Q: The target is a DUF3224 domain-containing protein from Micromonospora.

Target sequence: MRVRAVGAVDLIWDEQPPYDDRAGGRLARVVVTKEFQGDLQASSVAHLLKTESAWPGSGGYVGLERVVGTLHGRPGSFVLQHCGVMDRGCGTLTIQVVPDTGTGELTGLTGTMEILLVDGERGFTFDYSVDA

Starting minibinder: SRELRKFFKAVYKAAMADPNVINMARKVIDQETPEEVIAAIKIQEKSSDPAVSSIAAQLLEYIKEGKLTPQQIRNELGDILFDLMI

In silico complex, binder last:
Amino acid sequence: MRVRAVGAVDLIWDEQPPYDDRAGGRLARVVVTKEFQGDLQASSVAHLLKTESAWPGSGGYVGLERVVGTLHGRPGSFVLQHCGVMDRGCGTLTIQVVPDTGTGELTGLTGTMEILLVDGERGFTFDYSVDA
Amino acid sequence: SRELRKFFKAVYKAAMADPNVINMARKVIDQETPEEVIAAIKIQEKSSDPAVSSIAAQLLEYIKEGKLTPQQIRNELGDILFDLMI
């Protein structure tokens, strides 16, 4: 049974110095600390590997993020994986639960997350299921 | 500088609230020469959207004051668009 959770997210970025900075793009680690509000009451730390290219607004990132808290009242934790690409200001992003990373009452969690901008706020939708 | 960081933070927040600011950013970053960048910003200054026109006016003022180059503006707006995705 698929369920939708919605809410808001606040985040703080901490970009590390580039570990590779040569022609064709910079590569850097970014640590992102998040607070989720709403149907997901949780905090997380995401570790991203980001590339910036020579054309402004082009680049990409991958990341892993452990989320800890409660999802619709179910306590536990899970891991999200990110894959994002931006092509001259036009981006695509996938965010998925890594299989079998759910703990506690979130054991068996699967799902996908979308990020959206609503009235100046960063929000999310999270479409998920939990095996009984 | 602190002033410029505050300004681009405000642009980021405006882009979060207003798709027209996102569209302005895309149009400006698509320009390659300093002259083309300046021309694109001047078009945006004439926008009927107050958020867009006020940002564009301030960008032109920073260029006039020598605080920002057209290329620095492209870089900052590109970063904003990327950060909005994350």
């Amino acid at each position: 049974m698929r369920v939708r959770a919605v809410g808001a997210v606040d985040l703080i970025w901490d970009e590390q110095p580039p570990y590779d900075d040569r022609a064709g793009g910079r590569l850097a680690r970014v640590v992102v600390t998040k607070e989720f509000q709403g149907d997901l009451q949780a905090s997380s730390v995401a570790h991203l590997l980001k590339t910036e290219s020579a054309w402004p607004g082009s680049g990409g990132y991958v990341g892993l993020e452990r989320v800890v808290g409660t999802l619709h009242g179910r306590p536990g934790s899970f891991v999200l994986q990110h894959c994002g690409v931006m092509d001259r200001g036009c981006g695509t992003l996938t965010i998925q639960v890594v299989p079998d990373t759910g703990t506690g009452e979130l054991t068996g969690l699967t799902g996908t997350m979308e990020i959206l901008l609503v009235d100046g706020e960063r929000g999310f939708t999270f479409d998920y299921s939990v095996d009984a | 500088s602190r002033e410029l960081r505050k300004f681009f933070k405000a642009v980021y927040k405006a882009a979060m609230a207003d798709p027209n600011v996102i569209n302005m950013a895309r149009k400006v970053i698509d320009q390659e020469t300093p002259e083309e960048v300046i021309a694109a910003i001047k078009i945006q200054e004439k926008s009927s959207d107050p958020a867009v026109s006020s940002i564009a006016a301030q960008l032109l003022e920073y260029i006039k004051e020598g605080k920002l180059t057209p290329q620095q503006i492209r870089n900052e707006l590109g970063d904003i668009l990327f950060d909005l995705m994350i």

A: Every structure and outcome here is a computed prediction, and none has been measured in a laboratory.

Q: The first trial makes R74H+M85A, both in the binder's helix 5. What happens?

A: The modelled interface deteriorates sharply, and the starting design remains the parent. Originally, binder R74 rests against target P56, while binder M85 lies across target Y61, G84, V85, M86, G91 and L93. The mutant cannot be placed on the target with confidence. Alanine is too short to cover that largely nonpolar patch, a plausible cause, but the histidine may contribute too.

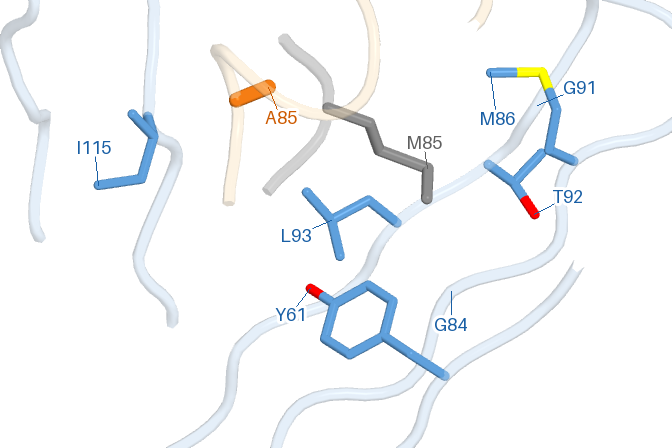
M85A beside target Y61, M86 and L93, with the old side chain gray, the new one orange and target residues blue. These views use one predicted model apiece and draw its polar contacts as dashes; the text goes by what most predictions agree on, which may be fewer bonds.

Q: How does G78K, also in helix 5, fare?

A: It scores far below the parent. Binder G78 only grazes target P56 and G57, and with lysine there the prediction finds no reliable arrangement of the two chains. Having no side chain, glycine may be what lets the helix sit close to this target loop, with too little room for lysine.

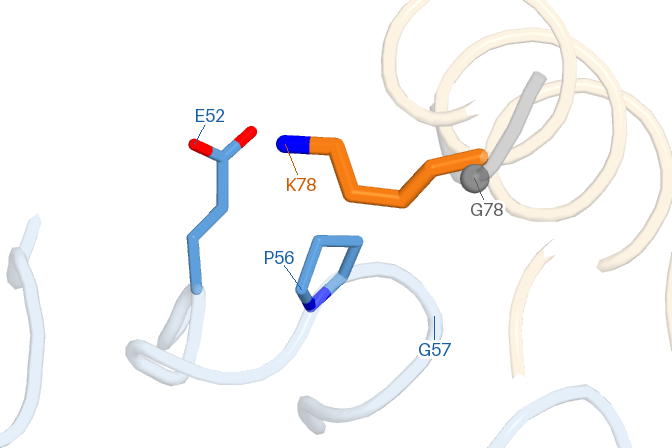
G78K near target E52, P56 and G57.

Q: What about L81M+L84Y, about a turn apart in the same helix?

A: The modelled interface deteriorates badly. In the parent, binder L81 leans on target M86, while binder L84 meets target L117 and makes a backbone hydrogen bond to target R122. The mutant's placement is too uncertain to show what replaces these contacts. Tyrosine may fit poorly where leucine sits, though either mutation could be responsible.

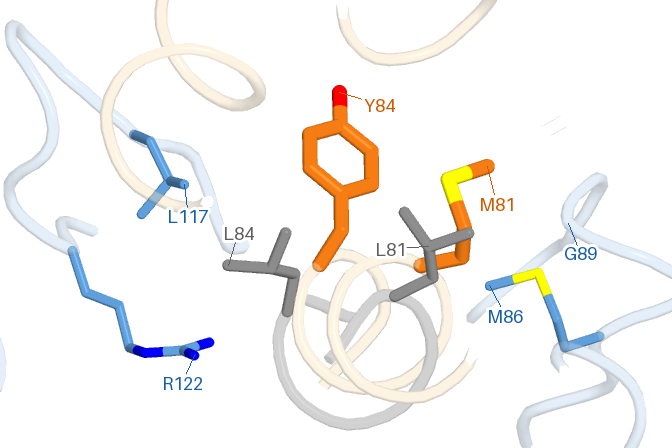
L81M+L84Y with target M86, G89, L117 and R122.

Q: And L81M+L84G?

A: This pair also scores far below the parent. Binder M81 touches target G89 instead of M86. Glycine at binder position 84 loses both the L117 contact and the hydrogen bond, merely brushing target R122. Elsewhere, binder M16, M85 and I86 lose touch with target E121, G91 and L48, respectively. Glycine removes a nonpolar side chain and tends to loosen helices, which could unsettle this end of the binder. Still, both trials include L81M, so position 84 cannot take the blame alone.

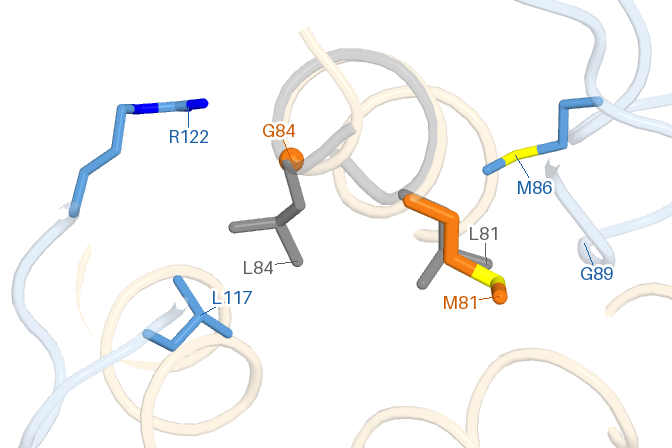
L81M+L84G with target M86, G89, L117 and R122.

Q: What does R74K do by itself?

A: It scores level with the parent, which stays in place. Lysine keeps the contact with target P56, as might be expected of another long, positive side chain. In helix 2, binder I29 leaves P56, touches target R88 and gains a backbone hydrogen bond to target W55, while binder D30 forms a salt bridge with R88. Binder M85 loses target G91. These shifts bring no net gain.

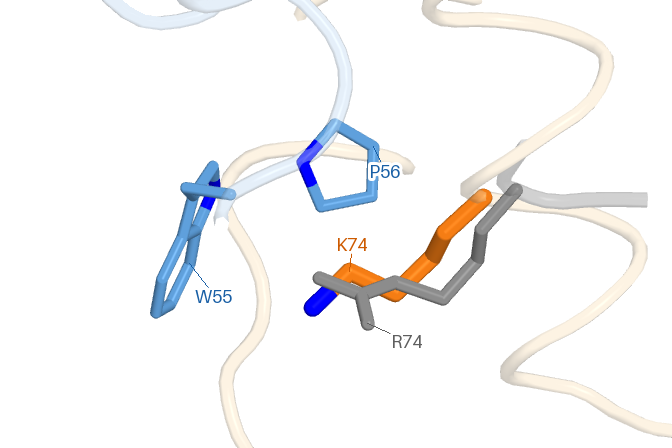
R74K next to target W55 and P56.

Q: How about E32I in a binder loop, together with Q71T in helix 5?

A: With E32I+Q71T, the modelled interface deteriorates. Isoleucine lies against target W55 just as glutamate does, while threonine gives up the faint contact between binder Q71 and target P56. Binder I29 also loses P56, and binder L81 loses target M86. A nonpolar residue beside tryptophan looks reasonable chemically, but any benefit fails to show in this pair.

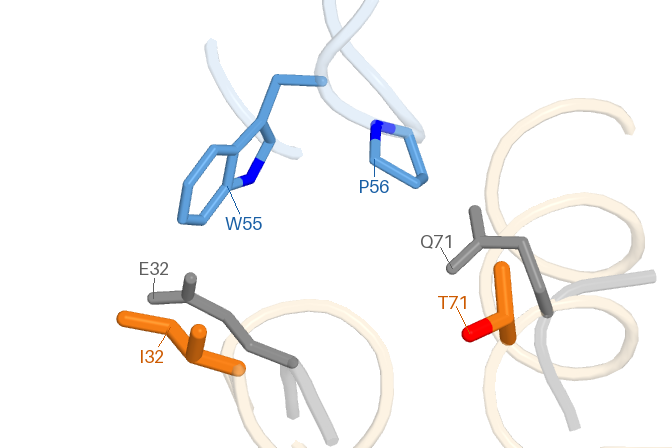
E32I+Q71T near target W55 and P56.

Q: What comes of M16K, in helix 1?

A: The design falls far below the parent. Binder M16 nestles against target G120, E121 and R122, whereas the lysine version has no dependable predicted position on the target. Although E121 offers an opposite charge, R122 is positive, and an uncharged methionine can lie along the carbon portions of both. Putting a charge in that spot may be costly.

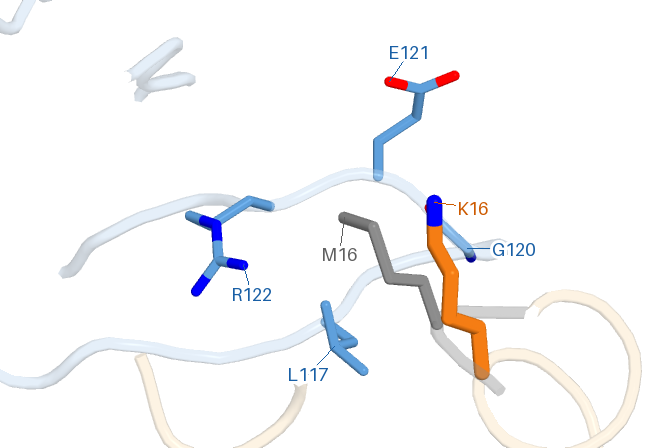
M16K beside target L117, G120, E121 and R122.

Q: And D30R, in helix 2?

A: The modelled interface improves, and this design becomes the parent. Both aspartate and arginine make only glancing contact with target W55, and no other contact is clearly gained or lost. The mutation reverses the charge and lengthens the side chain, but the contacts do not explain the gain.

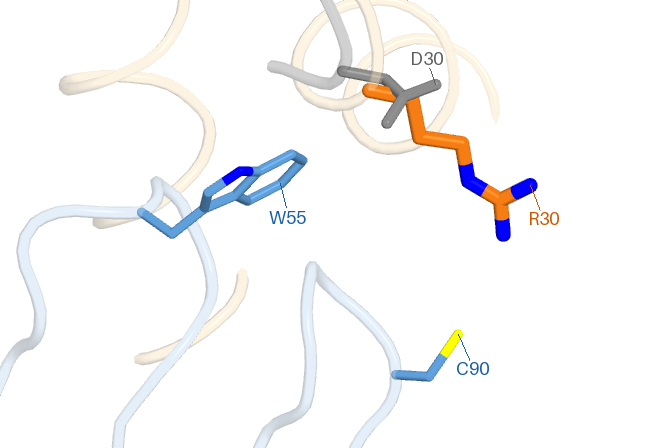
D30R near target W55 and C90.

Q: With D30R carried forward, what does R74Y+I86F do in helix 5 and at the binder's tip?

A: It scores far below the new parent. Tyrosine keeps target P56 and adds W55. Phenylalanine retains the isoleucine's contacts with target W13 and Y61 and its backbone hydrogen bond to target R122, but loses target L48. Binder R30 gains hydrogen bonds to the backbone of target D87 and R88, binder I29 moves from P56 to R88, and binder L81 loses target M86. The two rings may shift how the binder sits, so added contacts need not mean a better fit.

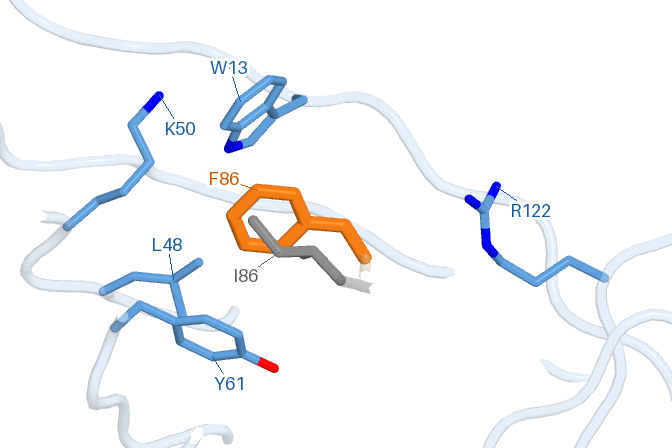
I86F among target W13, L48, K50, Y61 and R122.

Q: What happens with R74K+L84F?

A: The modelled interface deteriorates steeply. Lysine again keeps target P56. Phenylalanine still reaches target L117, but the backbone hydrogen bond to target R122 disappears, as does binder M16's contact with R122. Binder I29 trades P56 for a backbone hydrogen bond to target W55, binder R30 engages target R88, and binder L81 loses target M86. Since R74K alone is neutral in the earlier parent, L84F is the likelier cause, perhaps because its ring disturbs the fit around R122.

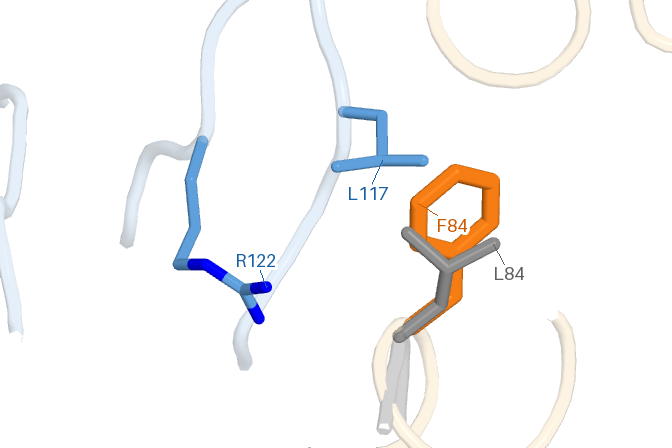
L84F beside target L117 and R122.

Q: How does D79K+M85F, both in helix 5, turn out?

A: It scores above the parent and takes its place. Binder D79 sits near target E52, two negative charges together, whereas lysine removes that pairing and only skims E52. Binder F85 keeps this parent's methionine contacts with target Y61, G84, V85, M86 and G91, and extends to T92 and L93. Binder R30 now rests against target R88 and hydrogen-bonds to its backbone. On the other side, binder D83 comes near E52, and binder I86 loses its hydrogen bond to target R122. Less repulsion and a broad ring covering the patch are both plausible benefits, but the trial cannot separate them.

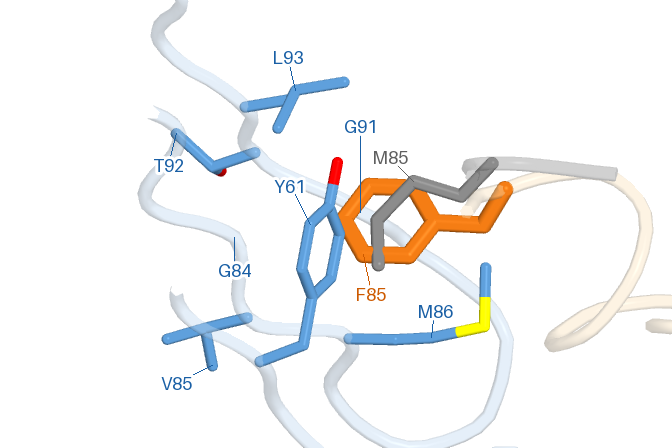
M85F against target Y61, G84, V85, M86, G91, T92 and L93.

Q: The parent now carries D30R+D79K+M85F. What does F82M do in helix 5?

A: The modelled interface deteriorates. Binder F82 spreads over target E52, G59, G60 and M86. Methionine keeps G59 and M86 and adds target S58, but loses E52 and G60. Binder I86 picks up target K50, while binder L81 loses M86. Glycines leave the strand's backbone exposed, and a flat ring probably covers it better than a flexible chain.

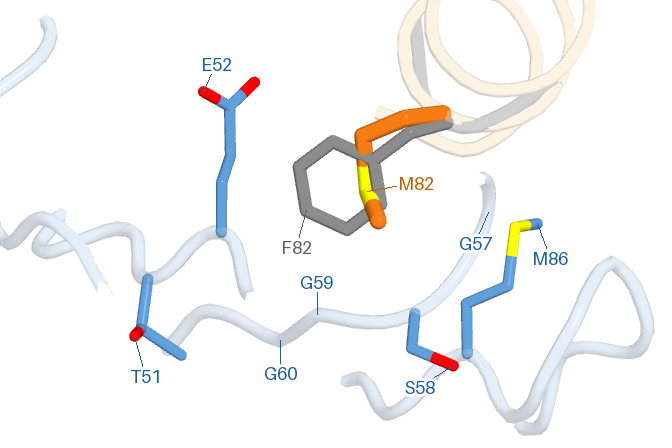
F82M near target E52, S58, G59, G60 and M86.

Q: And R74V?

A: Valine scores below the parent. It still touches target P56, but binder I29 shifts from P56 to target R88, binder E32 loses target W55, and binder L81 loses target M86. Because lysine is tolerated here earlier, length or positive charge may matter beyond simply touching P56. Valine is also less suited to a helix.

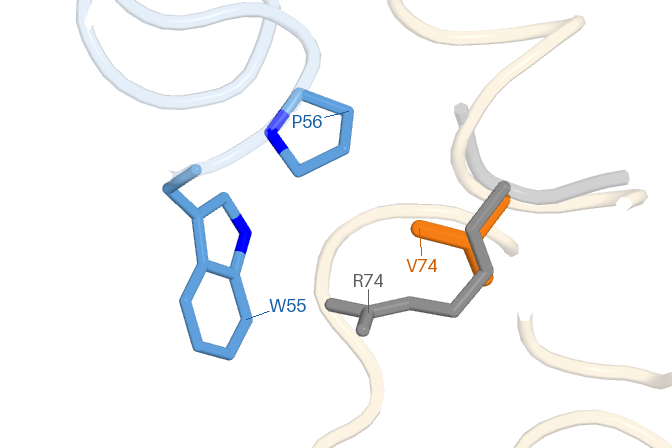
R74V next to target W55 and P56.

Q: What is the effect of F85V?

A: The modelled interface deteriorates severely. Of the whole patch beneath binder F85, valine reaches only target M86. Binder D83 loses target W13, binder L81 slides from M86 to target G89, and binder R26 gains target C90. This single mutation supports the inference that position 85 needs a large side chain: methionine and phenylalanine span the patch, while the valine and alanine designs both fall far behind.

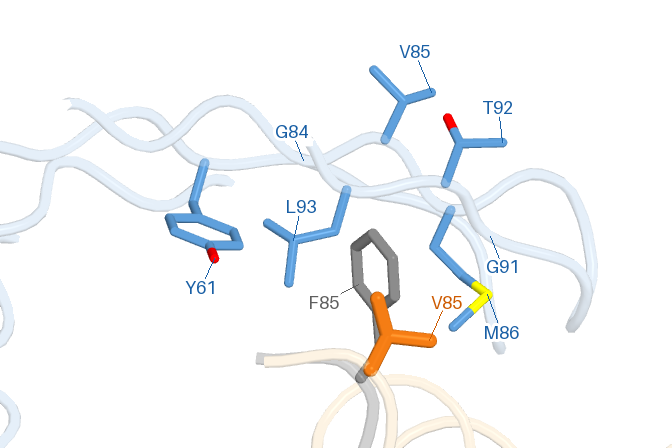
F85V with target Y61, M86, G91 and L93.

Q: What about F82T+L84Y?

A: The result is far below the parent. No trustworthy complex emerges to compare with binder F82's cover of target E52, G59, G60 and M86, or binder L84's backbone hydrogen bond to target R122. Threonine is probably too small to replace the ring, and L84Y also appears in an earlier design that fares poorly. Either or both could be responsible.

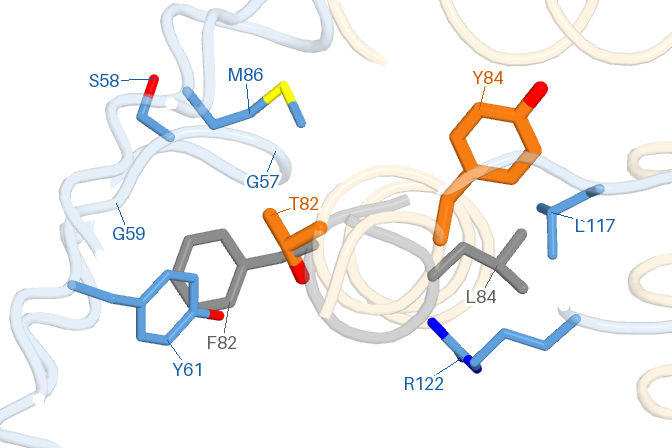
F82T+L84Y near target G59, Y61, M86, L117 and R122.

Q: And R26F+K79H, in helices 2 and 5?

A: The modelled interface deteriorates greatly. Binder R26 touches target G89 and hydrogen-bonds to its backbone. Phenylalanine touches G89 and C90, but its side chain cannot donate that bond. Histidine at binder position 79 gains a hydrogen bond to target E52, while binder R30 no longer lies against target R88 and binder L81 loses target M86. Losing arginine's hold on the loop may outweigh the new bond, though neither mutation is tested alone.

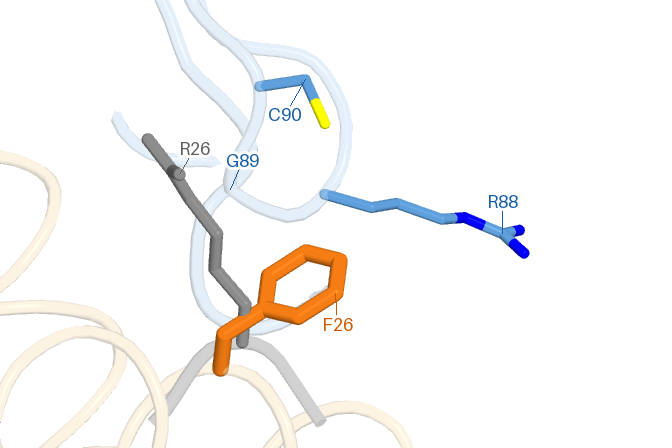
R26F beside target R88, G89 and C90.

Q: Which design is best overall?

A: The one carrying D30R+D79K+M85F. It scores far above the start, and its interface is predicted with confidence.

Final sequence: SRELRKFFKAVYKAAMADPNVINMARKVIRQETPEEVIAAIKIQEKSSDPAVSSIAAQLLEYIKEGKLTPQQIRNELGKILFDLFI

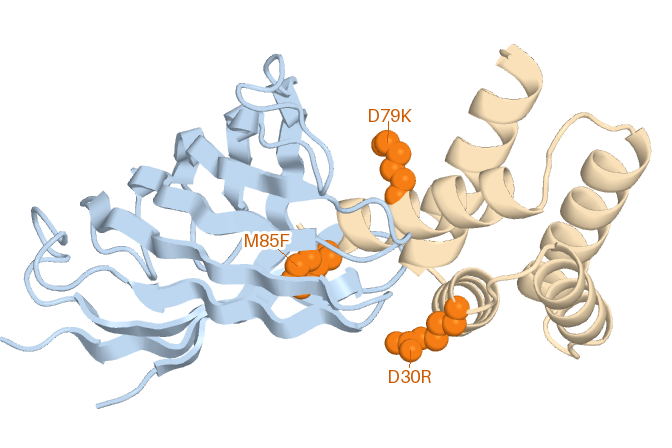
The whole final complex, with the target pale blue, the binder pale orange and side chains that differ from the start as orange spheres.

Q: What does this target want from a binder?

A: The predictions favor an interface centered on helix 5, with a large nonpolar side chain at binder position 85 over target Y61, M86 and L93, and a flat ring at 82 over target G59 and G60. Phenylalanine fills both in the best design. They also favor glycine at 78 near the target's P56 loop, a long positive residue at 74, and methionine at 16 beside target G120 and E121.

Arginine is favored over aspartate at binder position 30, and in the best design it joins binder R26 in hydrogen-bonding to the backbone of target R88 and G89. Evidence from paired mutations more tentatively supports keeping that R26, lysine at 79 near target E52, leucines at 81 and 84, and isoleucine at 86.

The predictions disfavor small residues at binder position 85, loss of the ring at 82, valine at 74, and lysine at 16 or 78. Every design with a ring or glycine at 84 also scores far lower, so leucine, with its backbone hydrogen bond to target R122, is the safer choice.